A phenylalanine on a helix of NADH-quinone oxidoreductase subunit C from Herpetosiphon aurantiacus offers its ring to this minibinder, within an aromatic site bordered by charged side chains. All structures and outcomes here are computed predictions, and none has been measured.

The target sequence: MIDRATLEQRVSAQFPTVRIGDESGDLCLTVERQQLPALAGWLRDEPDLAFTFLNQLCGVDYLGRDPRFEVVVHLTSFQNKMRVTLHIEVPEADPTIPTLARLFPTANFQERETYDMFGIIFTGHPGLERILMPEDWLGHPQRKDHPLGYEEVAFTHNEDWIYANKPFAKE

The starting binder: SRRMAIWLLFKFYHRLFNSYVDFAVFGDDDDDNEKKFKKEFKKRLKKIEKYAKKHGLEDLSKKYKKIIKEMIKTGDFLDAQLKLVELYEKSLQ

Predicted structure:
Amino acid sequence: MIDRATLEQRVSAQFPTVRIGDESGDLCLTVERQQLPALAGWLRDEPDLAFTFLNQLCGVDYLGRDPRFEVVVHLTSFQNKMRVTLHIEVPEADPTIPTLARLFPTANFQERETYDMFGIIFTGHPGLERILMPEDWLGHPQRKDHPLGYEEVAFTHNEDWIYANKPFAKE
Amino acid sequence: SRRMAIWLLFKFYHRLFNSYVDFAVFGDDDDDNEKKFKKEFKKRLKKIEKYAKKHGLEDLSKKYKKIIKEMIKTGDFLDAQLKLVELYEKSLQ
């Protein structure tokens, strides 16, 4: 089992631009979006690290800040009984970030949700390629071949209906 | 809408799943904390099943529950996570 101090030293050596912090006792790594796949892949694939479990991926909107958005990713190493949090700043003017869906299959869904809520584009995402062709979506807003109408939820991104019908907000 | 109900059901089960994983990995060995967690877990599961019944999603709910029960038995958290997402994606078709 690796300890936190050793992990911090290895992160600093391998990724010198990553900023190391602490949030309520959890190790936090602030990483530039272009380095995210390399860091996440390294955390997952190094045999003594083995951060193979992505708990959660979500967006944060710091209105008034530049960069305005952040993506937050929680990873767990069962082997080390350790959690790490990744913070990735995303600018409003170019709201893109590389997908993690190839590294962590469950990121696929959570990236789609984050795109719907914040408009952050996960480049290389298999589902976003279909979403990045909005004329198909807009041209068929009344299509009933899905169990639910996607047009009620996210791709219009109008603030009024989002707050009225945010499903997880009522949980 | 039915799609929102399907999406919310998945979110409820995914949240329940993550709460179990956190307890299994980071939870204290304190017997009182274990009993408290199990009581709250069962309470949340009952609420999710009630939601599923209200929206005609009992069969889907049973499938999610089966995945979580197997995960509790085997400790295969990654396998269960993938199965939950796959079931959700399939339910939208």

That phenylalanine is the target's F109. Binder helices 1 and 4 cover it along with target F53 and F78, while binder K11 and D22 form salt bridges with target E113 and R83, respectively.

What do K11R and R15Q do in binder helix 1?

They are predicted to be tolerated, without gain, so the starting design stays. Arginine preserves the salt bridge to target E113. Unlike R15, Q15 engages the target, touching W161 and N165 and hydrogen bonding to the W161 backbone. Extra contacts alone evidently need not help.

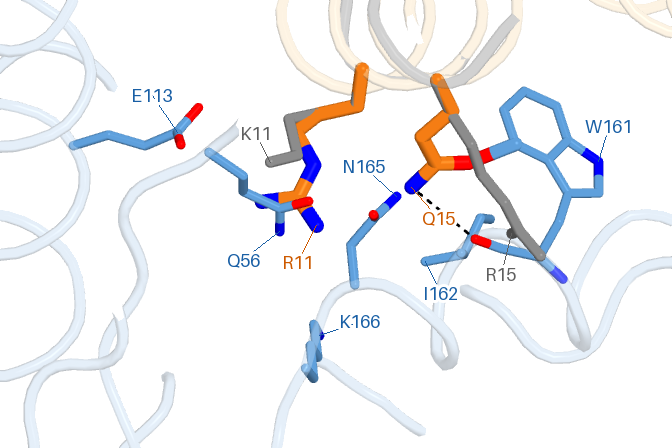
K11R and R15Q, with the old binder overlaid on the new pose, show old side chains in gray, new in orange, and target Q56, E113, W161, I162, N165 and K166 in blue. Only one of the repeated predictions is pictured each time, with dashes for its possible hydrogen bonds; some don't hold up in repeat predictions, and the text doesn't count them.

How do W7F and H14W fare on the same helix?

This candidate is predicted to be advantageous and becomes the best design so far. F7 stays against target E113 and adds I131. Where histidine only grazed target N55 and Q110, W14 rests on T106 and F109, although binder Y88 leaves F109. The broad indole plausibly covers this patch better, but either change could be responsible.

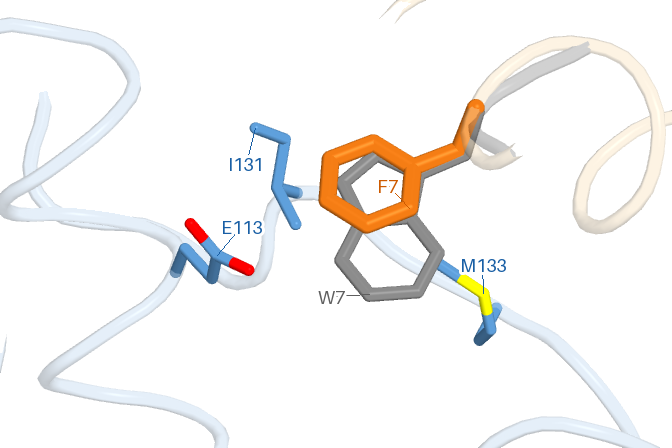
W7F is overlaid beside target E113, I131 and M133.

What about F12Y with L78N in helix 4?

The pair is predicted to be tolerated but no better, and is set aside. Y12 reaches target D160, W161 and A164, where F12 had no lasting partner. N78 trades leucine's nonpolar contact with target F53 for a hydrogen bond to T52. Gains and losses may cancel.

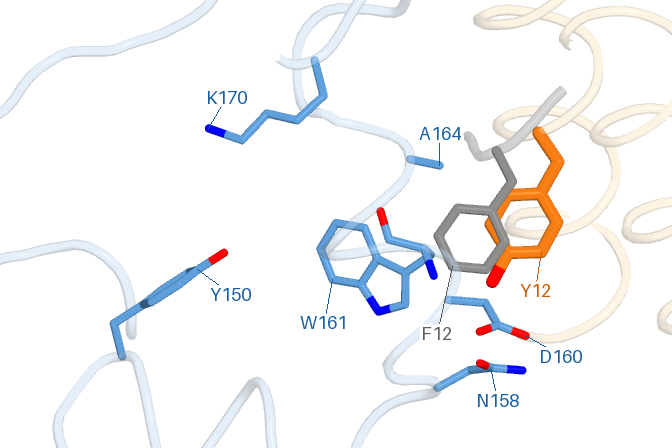
F12Y appears with target Y150, N158, D160, W161, A164 and K170.

What follows from M4S and K11D in helix 1?

The prediction is damaging, so neither is kept. Position 4 holds no steady contact either way. D11 loses the salt bridge to target E113 and meets H157 instead, while binder F7 leaves target I131. Replacing a positive charge with a negative one near a glutamate is the likely cost.

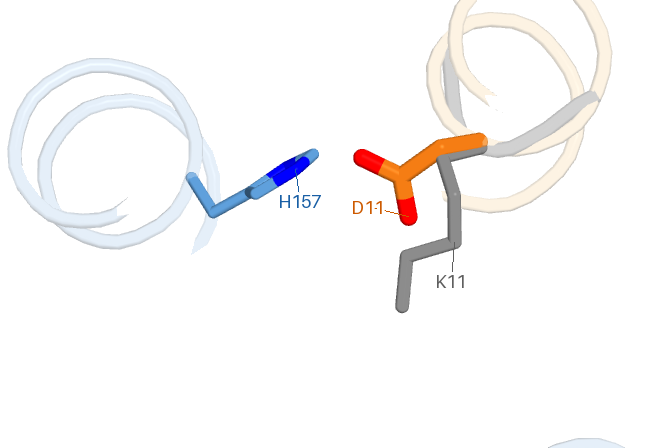
K11D is overlaid near target H157.

And S1G at the binder's tip, together with R15N?

This candidate is predicted to be damaging and is dropped. Neither original residue has a steady partner, whereas G1 brushes target F155 and N15 hydrogen bonds to target N165. The binder moves and its F26 loses target M82, but the contacts offer no clear explanation.

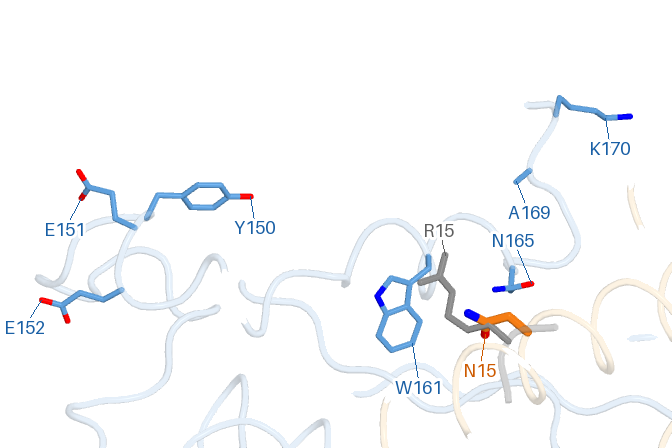
R15N is drawn with target Y150, E151, E152, W161, N165, A169 and K170.

What happens when M4A accompanies F12Y?

Predicted to be slightly advantageous, both enter the best design so far. A4 skims target L132, where methionine had no steady contact, and neither ring at position 12 engages the target. The benefit may be indirect: as the binder resettles, its F7 gains target F109 and its L8 gains target L132.

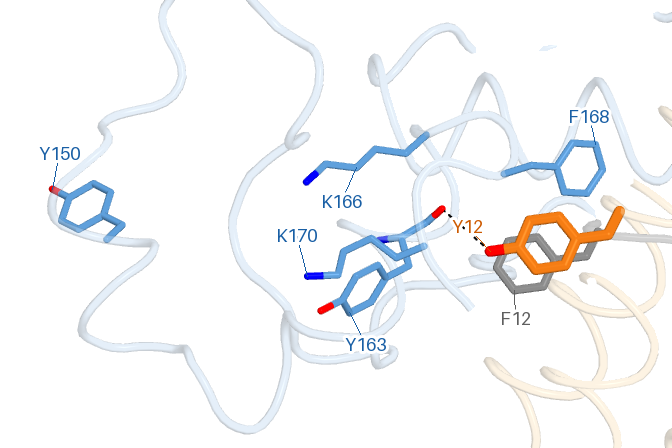
F12Y is shown with target Y150, Y163, K166, F168 and K170.

Where do W14H and S19L in helix 1 lead?

They are predicted to be tolerated, with little difference, and are not adopted. Histidine keeps target F109 but gives up T106, and position 19 remains unengaged. Tryptophan therefore seems dispensable here, though new hydrogen bonds from binder R3 to the target backbone at I131 and M133 may compensate.

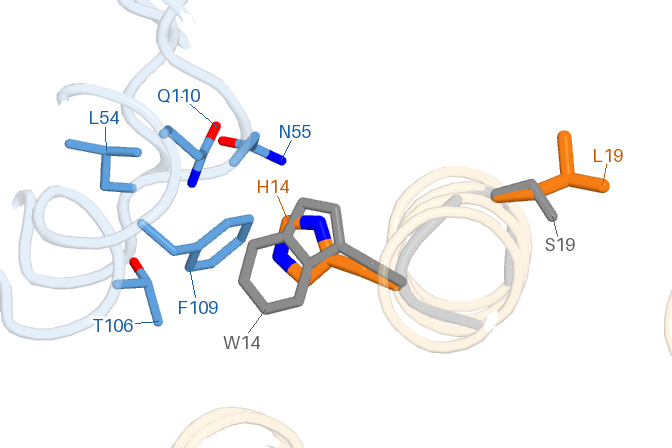
W14H and S19L appear with target L54, N55, T106, F109 and Q110.

How does the binder respond to F10V in helix 1 and L82G in helix 4?

The changes are predicted to be damaging and are discarded. Valine still reaches target F109, with less surface than phenylalanine, while glycine loses leucine's contact with target P105. Thinner nonpolar coverage could explain this, as could glycine's tendency to loosen a helix.

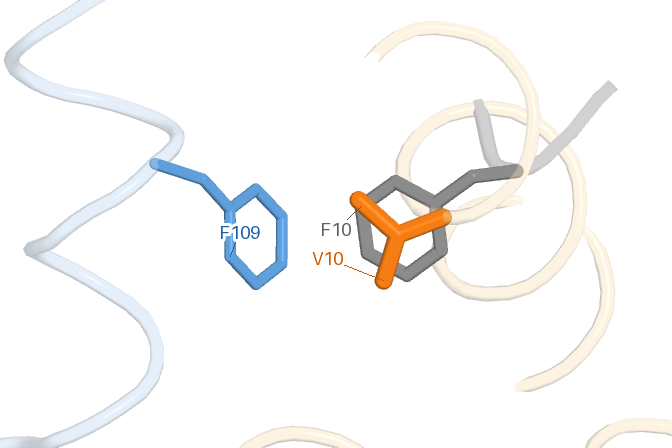
F10V is drawn beside target F109.

What comes of F26Y in helix 1 with K54N in helix 2?

A damaging effect is predicted, leaving the best design so far unchanged. Y26 retains target K81, M82 and R83 and adds backbone hydrogen bonds, but loses T76. This spot may prefer a ring without a hydroxyl. Position 54 has no steady target contact, though asparagine there could weaken the binder's helix.

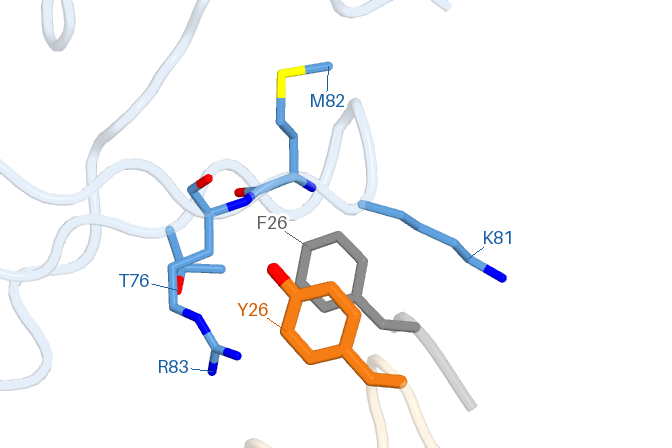
F26Y sits among target T76, K81, M82 and R83.

What if K11R is combined with W14K?

This candidate is predicted to be severely damaging and is rejected. R11 keeps its salt bridge to target E113, and K14 pairs with that glutamate too, abandoning tryptophan's contacts with T106 and F109. Because K11R is tolerated in an earlier pairing, losing the ring at position 14 is the likelier cause.

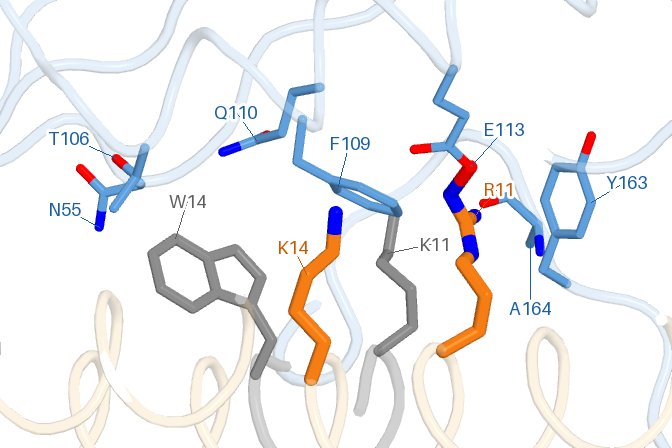
W14K and K11R appear with target N55, T106, F109, Q110, E113, Y163 and A164.

How do D22W in helix 1 and Y88L in helix 4 compare?

They come out level, predicted to be tolerated, and are not retained. W22 replaces the salt bridge to target R83 with contacts along R83, N165, K166 and P167. Position 88 switches from target I131 to F109. Broader surface contact may offset the lost charge pair.

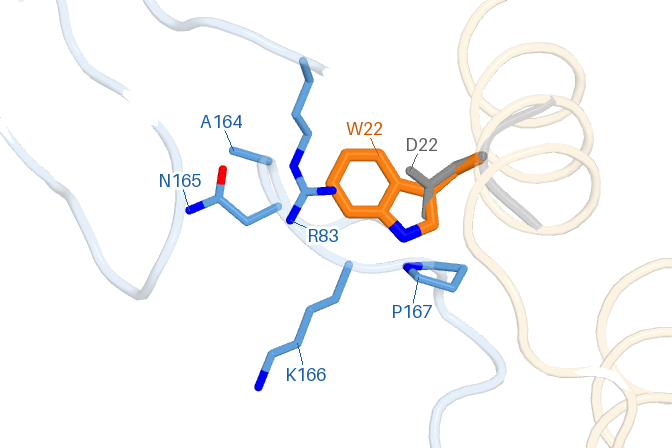
D22W is overlaid with target R83, A164, N165, K166 and P167.

What is the effect of R15Q with Q81M in helix 4?

The prediction is neutral: both are tolerated as a pair, and neither carries forward. Methionine keeps target F53 and T106 but cannot make glutamine's hydrogen bond to the L54 backbone. Position 15 goes from grazing target A164 to bonding with E159 and touching I162, perhaps balancing that loss.

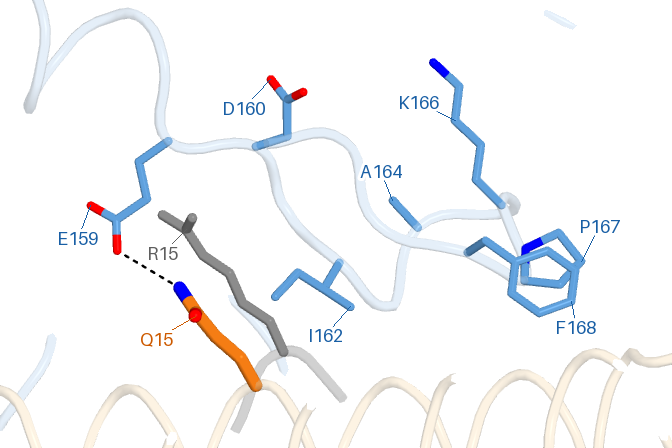
R15Q is shown with target E159, D160, I162, A164, K166, P167 and F168.

What about F17L in helix 1 and D31E in helix 2?

These are predicted to be slightly advantageous and join the best design so far. Leucine makes only glancing contact with target F53, which phenylalanine lay against, and position 31 stays unengaged. Binder F77 now reaches F53 and binder W14 adds target Q110, so the smaller residue may let its neighbors settle. Glutamate could also favor the helix.

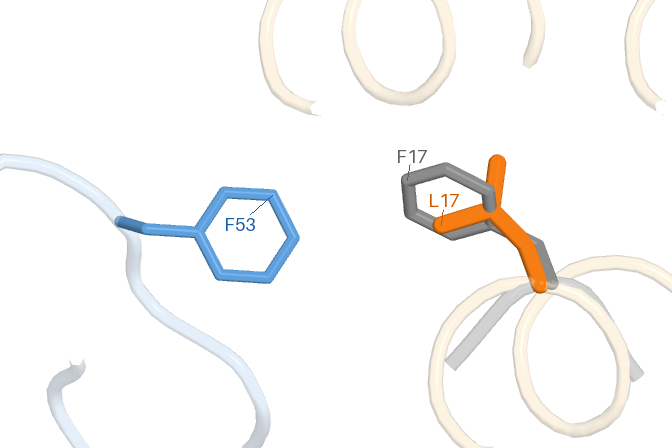
F17L is drawn beside target F53.

How do F10Y and S19F turn out?

They are predicted to be damaging and are left out. Y10 only brushes target T106 and F109, where F10 sat firmly against F109, and position 19 still has no partner. Binder F7 and W14 also lose F109, suggesting that the added hydroxyl disturbs this aromatic cluster.

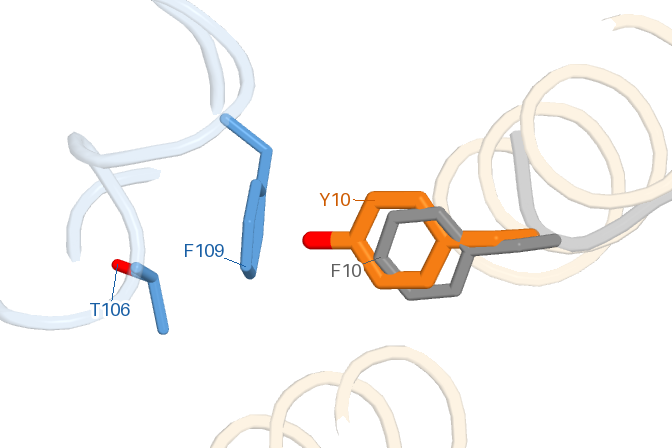
F10Y appears with target T106 and F109.

Which design is best overall?

It carries M4A, W7F, F12Y, H14W, F17L and D31E, a combination predicted to be strongly advantageous over the start, with a confidently modelled interface.

Its sequence: SRRAAIFLLFKYYWRLLNSYVDFAVFGDDDEDNEKKFKKEFKKRLKKIEKYAKKHGLEDLSKKYKKIIKEMIKTGDFLDAQLKLVELYEKSLQ

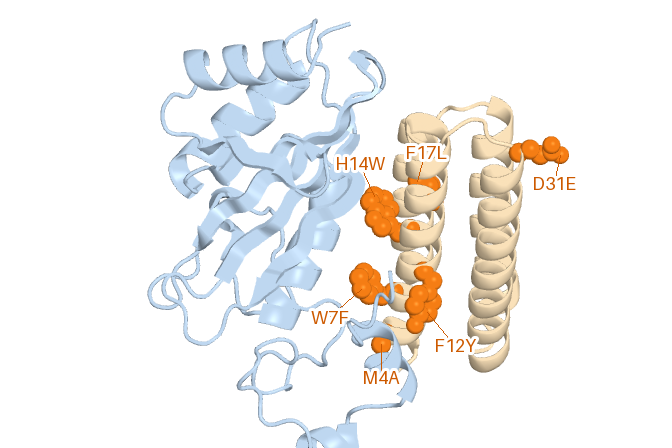
The final complex shows the target in pale blue, the binder in pale orange and the changed side chains as orange spheres.

What does this target want from a binder?

The predictions favor nonpolar coverage of target F109 by binder F7, F10, W14 and V85, with histidine tolerated at 14 and binder L82 against target P105. Binder V21, V25, F77 and L78 cover the patch around target F53 and F78, where leucine suffices at binder position 17. Binder F26 suits the target strands carrying T76 and K81 to R83.

Among polar contacts, the predictions favor lysine or arginine at binder position 11, facing target E113. The salt bridge from binder D22 and the hydrogen bond from binder Q81 appear replaceable when other contacts form. Judging from paired changes, the binder substitutions to avoid are aspartate at 11, valine or tyrosine at 10, tyrosine at 26, glycine at 82 and, above all, lysine at 14.